Q: The target is the peptidase C39 domain of LktB, the leukotoxin translocation ATP-binding protein of Mannheimia haemolytica: MEANHQRNDLGLVALTMLAQYHNISLNPEEIKHKFDLDGKGLSLTSWLLAAKSLALKAKHIKKEISRLHLVNLPALVWQDNGKHFLLVKVDTDNNRYLTYNLEQDAPQILSQDEFEACYQGQLILV

The starting design is a 66-residue minibinder: MTPREIEEEKQEFREGKEAYLSIIAARANQGLGTLYSAYRAFWFYMFALARLFDAGVFFEDFERLF

Backbone model:
């Protein structure tokens, strides 16, 4: 689906997906109203507050690529430009990363070079 | 993972992906279905894909299964 305006906030999409992963239903419009302070998408702080309001135990961490195999997945890869994606599995033996591209609404398997090109070192664990 | 288990996971992937896309389309076109149900299907197919990924199944051939 290519609906740019329907997916204006990839953080909110990810929150809704991760909430469902933990069997929590949410109303995205209500979350946006309460936590999207400037109307330009959830900031990192607002994302964490929204998750807390849903009884989701979210933790923002910084993690180098060589340590991602130690992280509980799936997790949200936080991007400063708002193009967040999900990291679902890491295969360090073959340097492959199973991700979900939230912008394209499709799974992707990234090579080491591809993952390094976009990963900024930030995760949210839920 | 046995060849039978691989085929079962591939079938779960196909079924879950189809269900997810169907619910998303129904929401866009008819206002039907919920995000909760869509993302339940989403995780179903992503779990199947994750198990295939862990088993080393070649993902470049995945598109040929559909």
């Amino acid at each position: 689906m290519e609906a740019n305006h329907q997916r204006n906030d990839l953080g909110l999409v990810a929150l809704t997906m991760l909430a469902q992963y933990h069997n929590i239903s949410l109303n995205p419009e209500e979350i946006k109203h309460k936590f999207d302070l400037d109307g330009k998408g959830l900031s990192l702080t607002s994302w964490l507050l929204a998750a807390k309001s849903l009884a989701l135990k979210a933790k923002h961490i910084k993690k180098e690529i060589s340590r991602l195999h130690l992280v509980n997945l799936p997790a949200l890869v936080w991007q400063d430009n708002g193009k967040h994606f999900l990291l679902v599995k890491v295969d360090t033996d073959n340097n492959r990363y199973l991700t979900y591209n939230l912008e394209q609404d499709a799974p992707q398997i990234l090579s080491q070079d591809e993952f390094e090109a976009c990963y900024q070192g930030q995760l949210i664990l839920v | 993972m046995t060849p039978r288990e691989i085929e079962e996971e591939k079938q779960e992937f196909r079924e879950g992906k189809e269900a997810y896309l169907s619910i998303i389309a129904a929401r866009a076109n008819q206002g039907l279905g919920t995000l909760y149900s869509a993302y339940r299907a989403f995780w179903f197919y992503m779990f199947a894909l994750a198990r295939l990924f862990d088993a080393g199944v070649f993902f470049e051939d995945f598109e040929r299964l559909f």

Where do the two meet?

A: The binder's second helix lies across a helical patch of the target, around M17 and Y21, and neighbouring strands bearing K89, L98 and Y100. Its first and third helices touch the edges. All structures and outcomes here are computed, so the rankings reflect predicted interface scores and no measured affinity.

Q: What happens with R40→K and L49→M in the binder's second helix, and F59→Y in its third?

A: R40 makes a backbone hydrogen bond with target Q20, L49 touches target L98 and P107, and F59 touches target R96 and I109. Predicted affinity is about unchanged, so the start remains the running best. These conservative replacements keep the same partners, with M49 also reaching target I109.

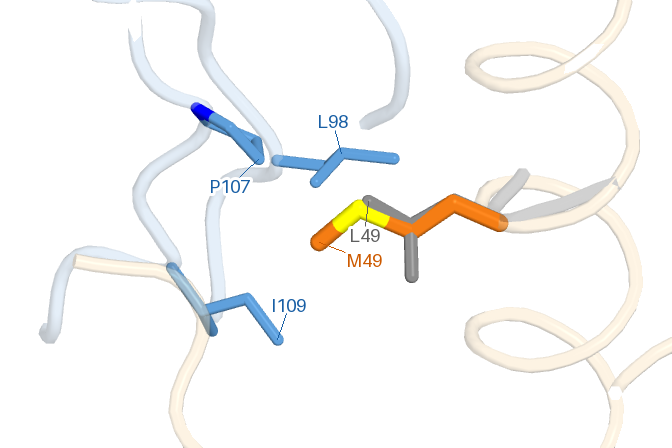
L49→M beside target L98, P107 and I109, with the old side chain gray, the new one orange and target residues blue. Throughout, dashed lines are the polar contacts of just the one model drawn; the discussion ignores those that don't recur across predictions.

Q: What about Y36→L, W43→D and A50→K, all in the second helix?

A: Y36 covers target Q20 and N23 to S25, and A50 meets target K89. W43 sits among target M17, L18, Y21, P74 and L86, hydrogen bonding to the M17 backbone. Predicted binding is far weaker, and no reliable pose emerges. Aspartate in a hydrophobic pocket and lysine beside another lysine are plausible causes, but their effects cannot be separated.

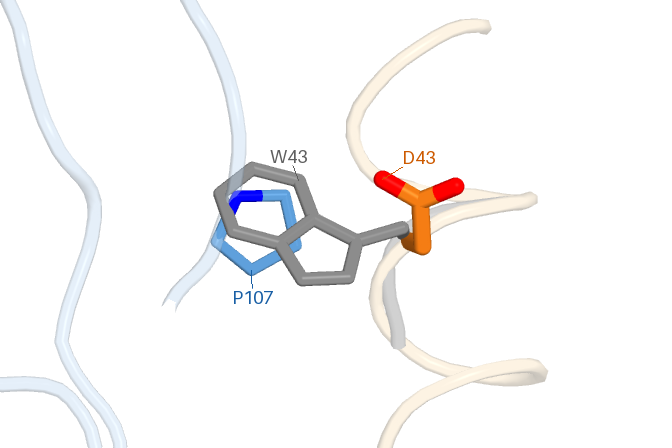
W43→D with target P107, the old binder laid onto the new pose.

Q: And Y39→W with F53→T, on the same helix?

A: Y39 rests on target T16, M17 and Q20, while F53 spans target K89, D91, R96 to L98, and I109. The modelled interface deteriorates sharply, leaving the binder's placement uncertain. Tryptophan may crowd its site, or threonine may be too small and polar to cover the strands.

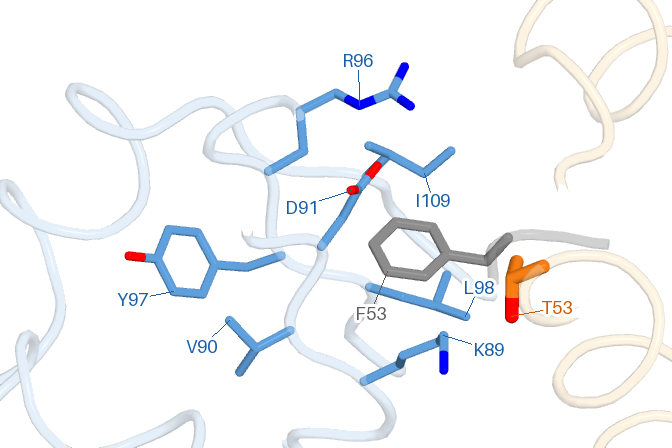
F53→T amid target K89, D91, R96, L98 and I109.

Q: How do M46→V, L49→M and F59→V fare?

A: M46, midway along the second helix, touches target L98, Y100 and P107. L49 shares L98 and P107, and F59 meets target R96 and I109. The design is level with the start by the score. V46 touches only target V88, M49 keeps its partners and V59 retains target I109. New backbone hydrogen bonds to target Q6 and R7 may offset the lost packing.

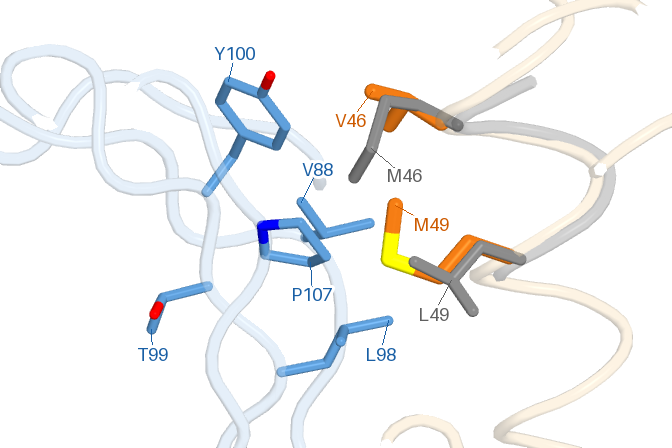
M46→V and L49→M near target V88, L98, Y100 and P107.

Q: What follows from W43→F, F47→V and F53→E?

A: W43 fills the pocket by target M17, F47 leans on target Y21, and F53 covers the strands around target L98. Predicted affinity is much lower, with no dependable pose to inspect. Losing the tryptophan's hydrogen bond, shrinking its neighbour and putting a charge against target L98 could all contribute.

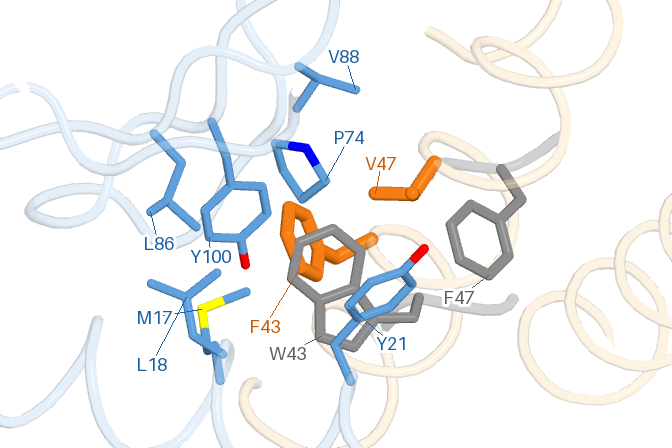
W43→F and F47→V with target M17, L18, Y21, P74 and L86.

Q: What about F42→M with F59→I?

A: F42, in the second helix, contacts target M17, L86 and Y100, and F59 contacts target R96 and I109. The modelled interface improves, and both replacements enter the running best. M42 keeps target M17 and Y100, while I59 has no lasting partner. Flexible methionine may settle more easily than a ring, though the contacts do not explain the gain.

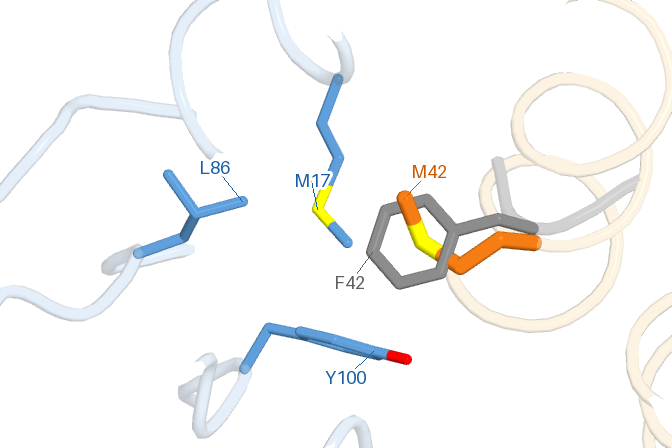
F42→M beside target M17, L86 and Y100.

Q: From there, what do S22→R, F58→P and I59→T do?

A: S22, in the first helix, and I59 have no stable target contact, and the loop residue F58 grazes target R96. Predicted binding is stronger, so all three are carried forward. T59 hydrogen bonds to target R96, P58 still grazes it, and R22 has no partner. Binder R27, Q30 and L32 also gain backbone hydrogen bonds to target R7 or Q6. Threonine's hydroxyl plausibly helps, but it is not tested alone.

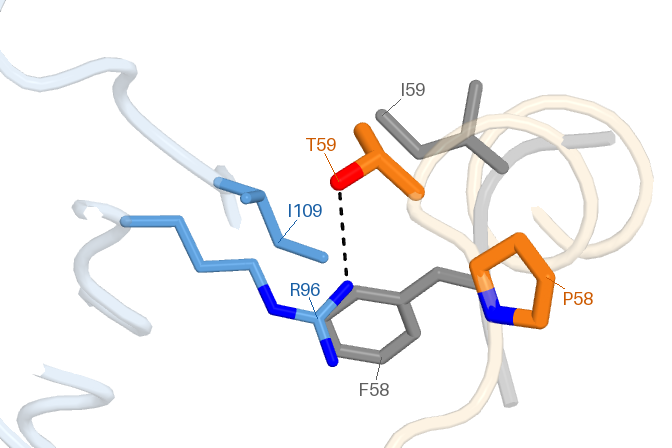
I59→T and F58→P near target R96 and I109.

Q: And T34→W with T59→A?

A: T34, early in the second helix, has no regular partner, while T59 makes that bond to target R96. This design is inferior to the running best by the score. W34 only brushes target R7, and A59 cannot form a side-chain hydrogen bond. That loss may matter, although the backbone bonds to target Q6 and R7 also disappear.

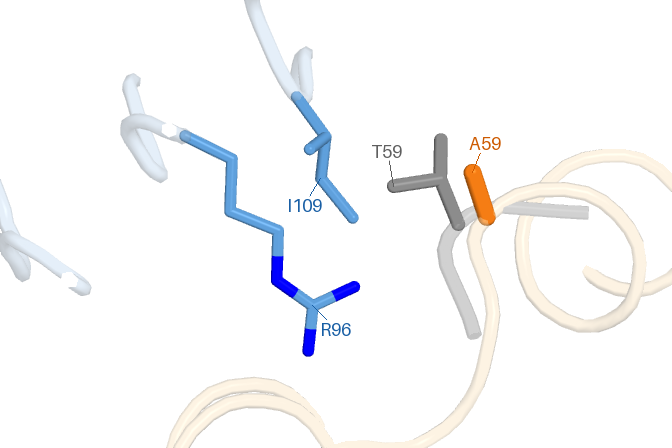
T59→A beside target R96 and I109.

Q: What comes of Q30→D, L35→Q and F47→W?

A: Q30, in a loop, makes backbone hydrogen bonds with target N4 and R7. In the second helix, L35 touches target R7 and F47 touches target Y21. Predicted affinity stays about the same. W47 extends to target P74, V88 and K89, while D30 and Q35 keep only faint contacts, so gains and losses may cancel.

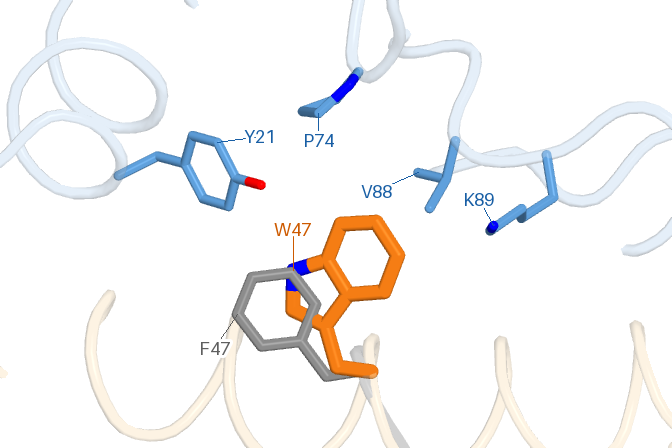
F47→W among target Y21, P74, V88 and K89.

Q: How about Y36→A and D54→Q?

A: Y36 now covers target T16, A19, Q20 and I24 to L26, hydrogen bonding to the backbone of target I24. D54, late in the second helix, forms a salt bridge with target K89. The design ties with the running best by the score. Both new residues scarcely reach the target, which suggests that neither the ring nor the salt bridge is essential.

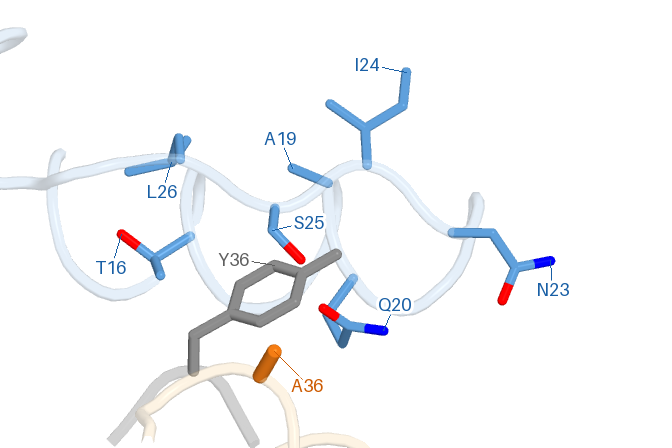
Y36→A with target T16, A19, Q20 and N23 to L26.

Q: What do L32→E, M46→I and F66→L give?

A: L32, early in the second helix, touches target Q6, L12, V13, T16 and P28. M46 meets target V88, L98, Y100 and P107, and the terminal F66 meets target P107 and I109. Predicted binding hardly changes. E32 loses steady contact, I46 gives up target L98, and L66 gives up target I109. Binder L35 picks up target T16 and P28, perhaps compensating.

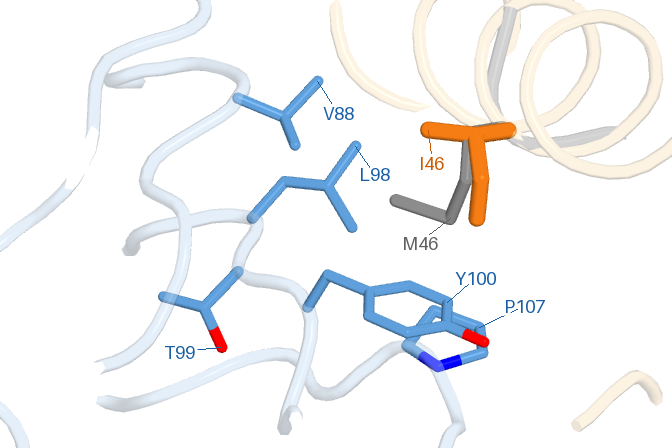
M46→I near target V88, L98, Y100 and P107.

Q: And L32→E paired with M42→F?

A: L32 lies on the patch around target L12 and V13, and M42 touches target M17 and Y100. The modelled interface is about as good as before. E32 again disengages, while F42 regains target L86. New contacts from the binder's first helix to target A3 and H5 may make up the difference.

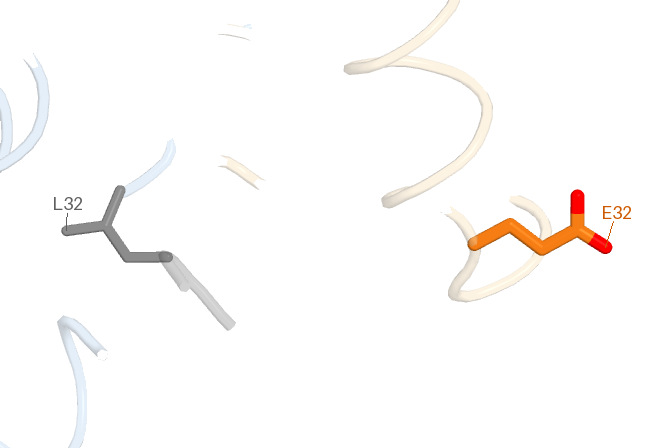
L32→E, the old binder laid onto the new pose, with no target residue close enough to draw.

Q: What about L35→I, F53→L and D54→A?

A: L35 touches target R7, and D54 pairs with target K89. F53 covers target K89 to D91, R96 to L98, and I109, with a backbone hydrogen bond to R96. There is little change in predicted affinity. I35 meets target H5 and T16, L53 keeps target K89, D91 and R96, and A54 loses the salt bridge. Leucine apparently supplies enough hydrophobic bulk here.

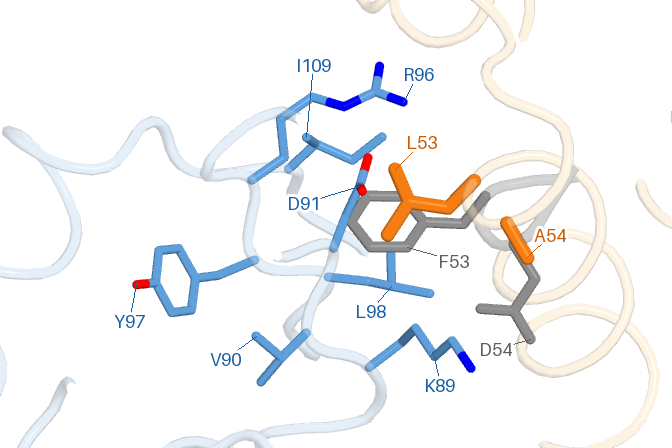
F53→L and D54→A beside target K89, D91, R96 and L98.

Q: What if F53→L comes with Y36→P?

A: F53 spans the strands around target L98, and Y36 lies by target Q20 and I24. The score puts this design alongside the running best. L53 holds target K89, D91, R96 and L98, while P36 just skims target Q20 and S25. Proline may be tolerated because it falls near the start of the helix.

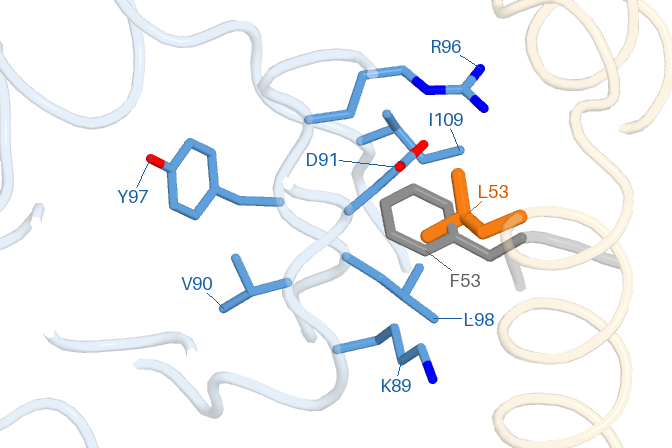
F53→L with target K89, D91, R96 and L98.

Q: And F53→L with M42→F?

A: F53 has the same broad footprint on the strands, and M42 rests against target M17 and Y100. Predicted binding is slightly weaker. F42 adds target L86, while L53 loses target V90, Y97 and L98 and the backbone bond. Each replacement is tolerated in other company, so small costs may be adding up.

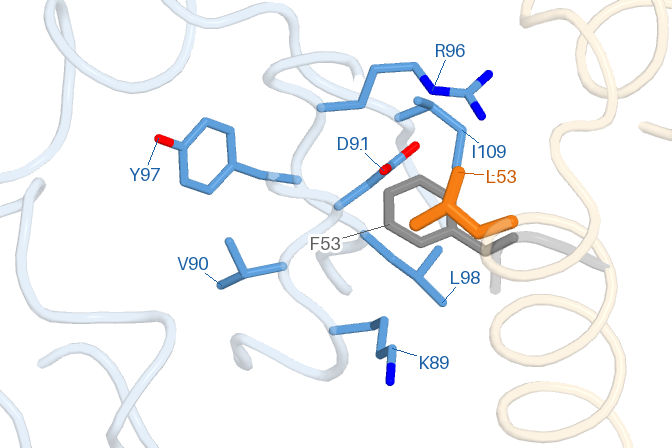
F53→L near target K89, D91, R96 and I109.

Q: How do Y36→F and A50→Y compare?

A: Y36 hydrogen bonds to the backbone of target I24 and covers the surrounding patch, while A50 touches target K89. Predicted affinity holds about steady. F36 keeps the packing without the bond, and Y50 gains a hydrogen bond to target K89. Position 50 seems to have room for a large uncharged side chain.

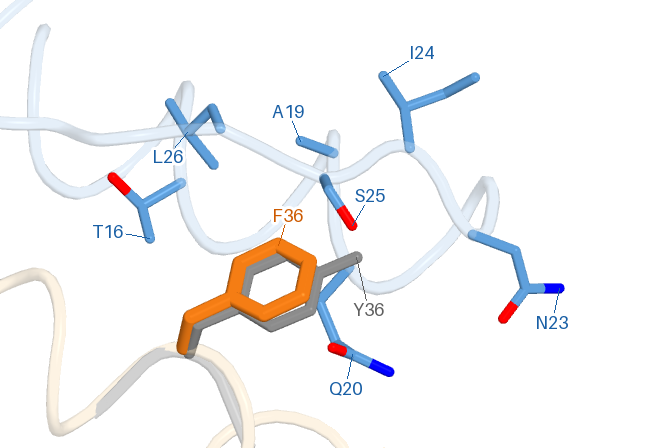
Y36→F beside target T16, A19, Q20 and N23 to L26.

Q: What about A50→L with F53→I?

A: Both old residues touch target K89, with F53 reaching across to target I109. The modelled interface neither improves nor deteriorates appreciably. L50 stays on target K89, and I53 touches only target D91 and L98. An aliphatic side chain again appears adequate despite its smaller footprint.

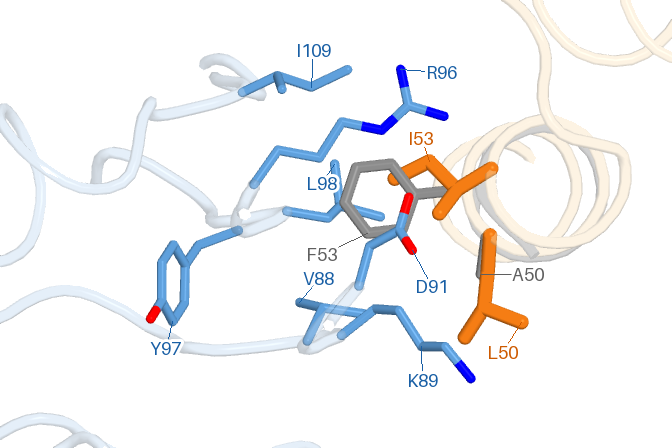
F53→I and A50→L among target V88, K89, D91 and L98.

Q: And I24→K with F62→L?

A: The binder's I24, in its first helix, lightly touches target D105, and F62, in its third, rests on target I109. Predicted affinity is slightly higher, and both replacements join the running best. K24 forms a salt bridge with target D105, while L62 keeps target I109. The charge pair is the likelier reason, though neither replacement is tested alone.

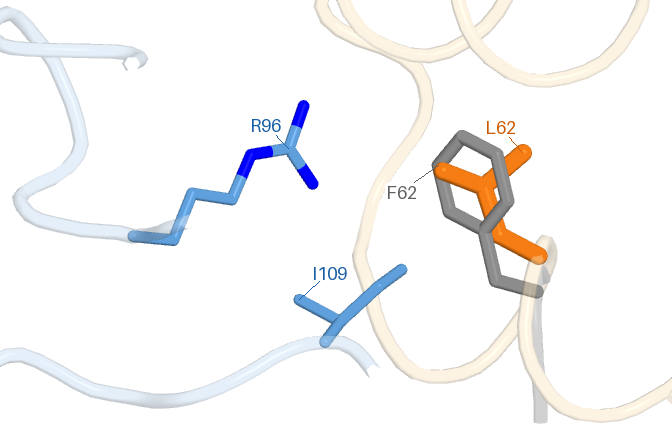
F62→L near target R96 and I109.

Q: Which design is best overall?

A: That one, which is far superior to the start by the score. It carries S22→R, I24→K, F42→M, F58→P, F59→T and F62→L: MTPREIEEEKQEFREGKEAYLRIKAARANQGLGTLYSAYRAMWFYMFALARLFDAGVPTEDLERLF

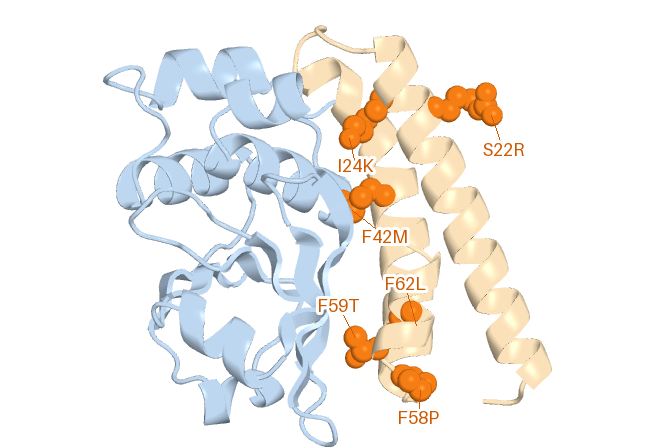
The whole final complex, with the target pale blue, the binder pale orange and side chains that differ from the start as orange spheres.

Q: So what does this target want from a binder?

A: The predictions favor a largely hydrophobic face on the second helix. Binder Y39, M42 and W43 gather around target M17, with the tryptophan bonding to its backbone, and F47 covers target Y21. Nonpolar residues at binder positions 46, 49 and 53 cover the strands around target L98. Phenylalanine reaches furthest at 53, though leucine or isoleucine can serve.

At the rim, the favored designs offer polar partners: threonine at 59 for target R96 and, more tentatively, lysine at 24 for target D105. Binder positions 32, 36 and 54 are forgiving despite their contacts, and 50 accepts larger uncharged residues.

The predictions argue against replacing W43 or putting a polar or charged residue at 53. Every design with a large drop does at least one of these, although always alongside other replacements that may share the blame.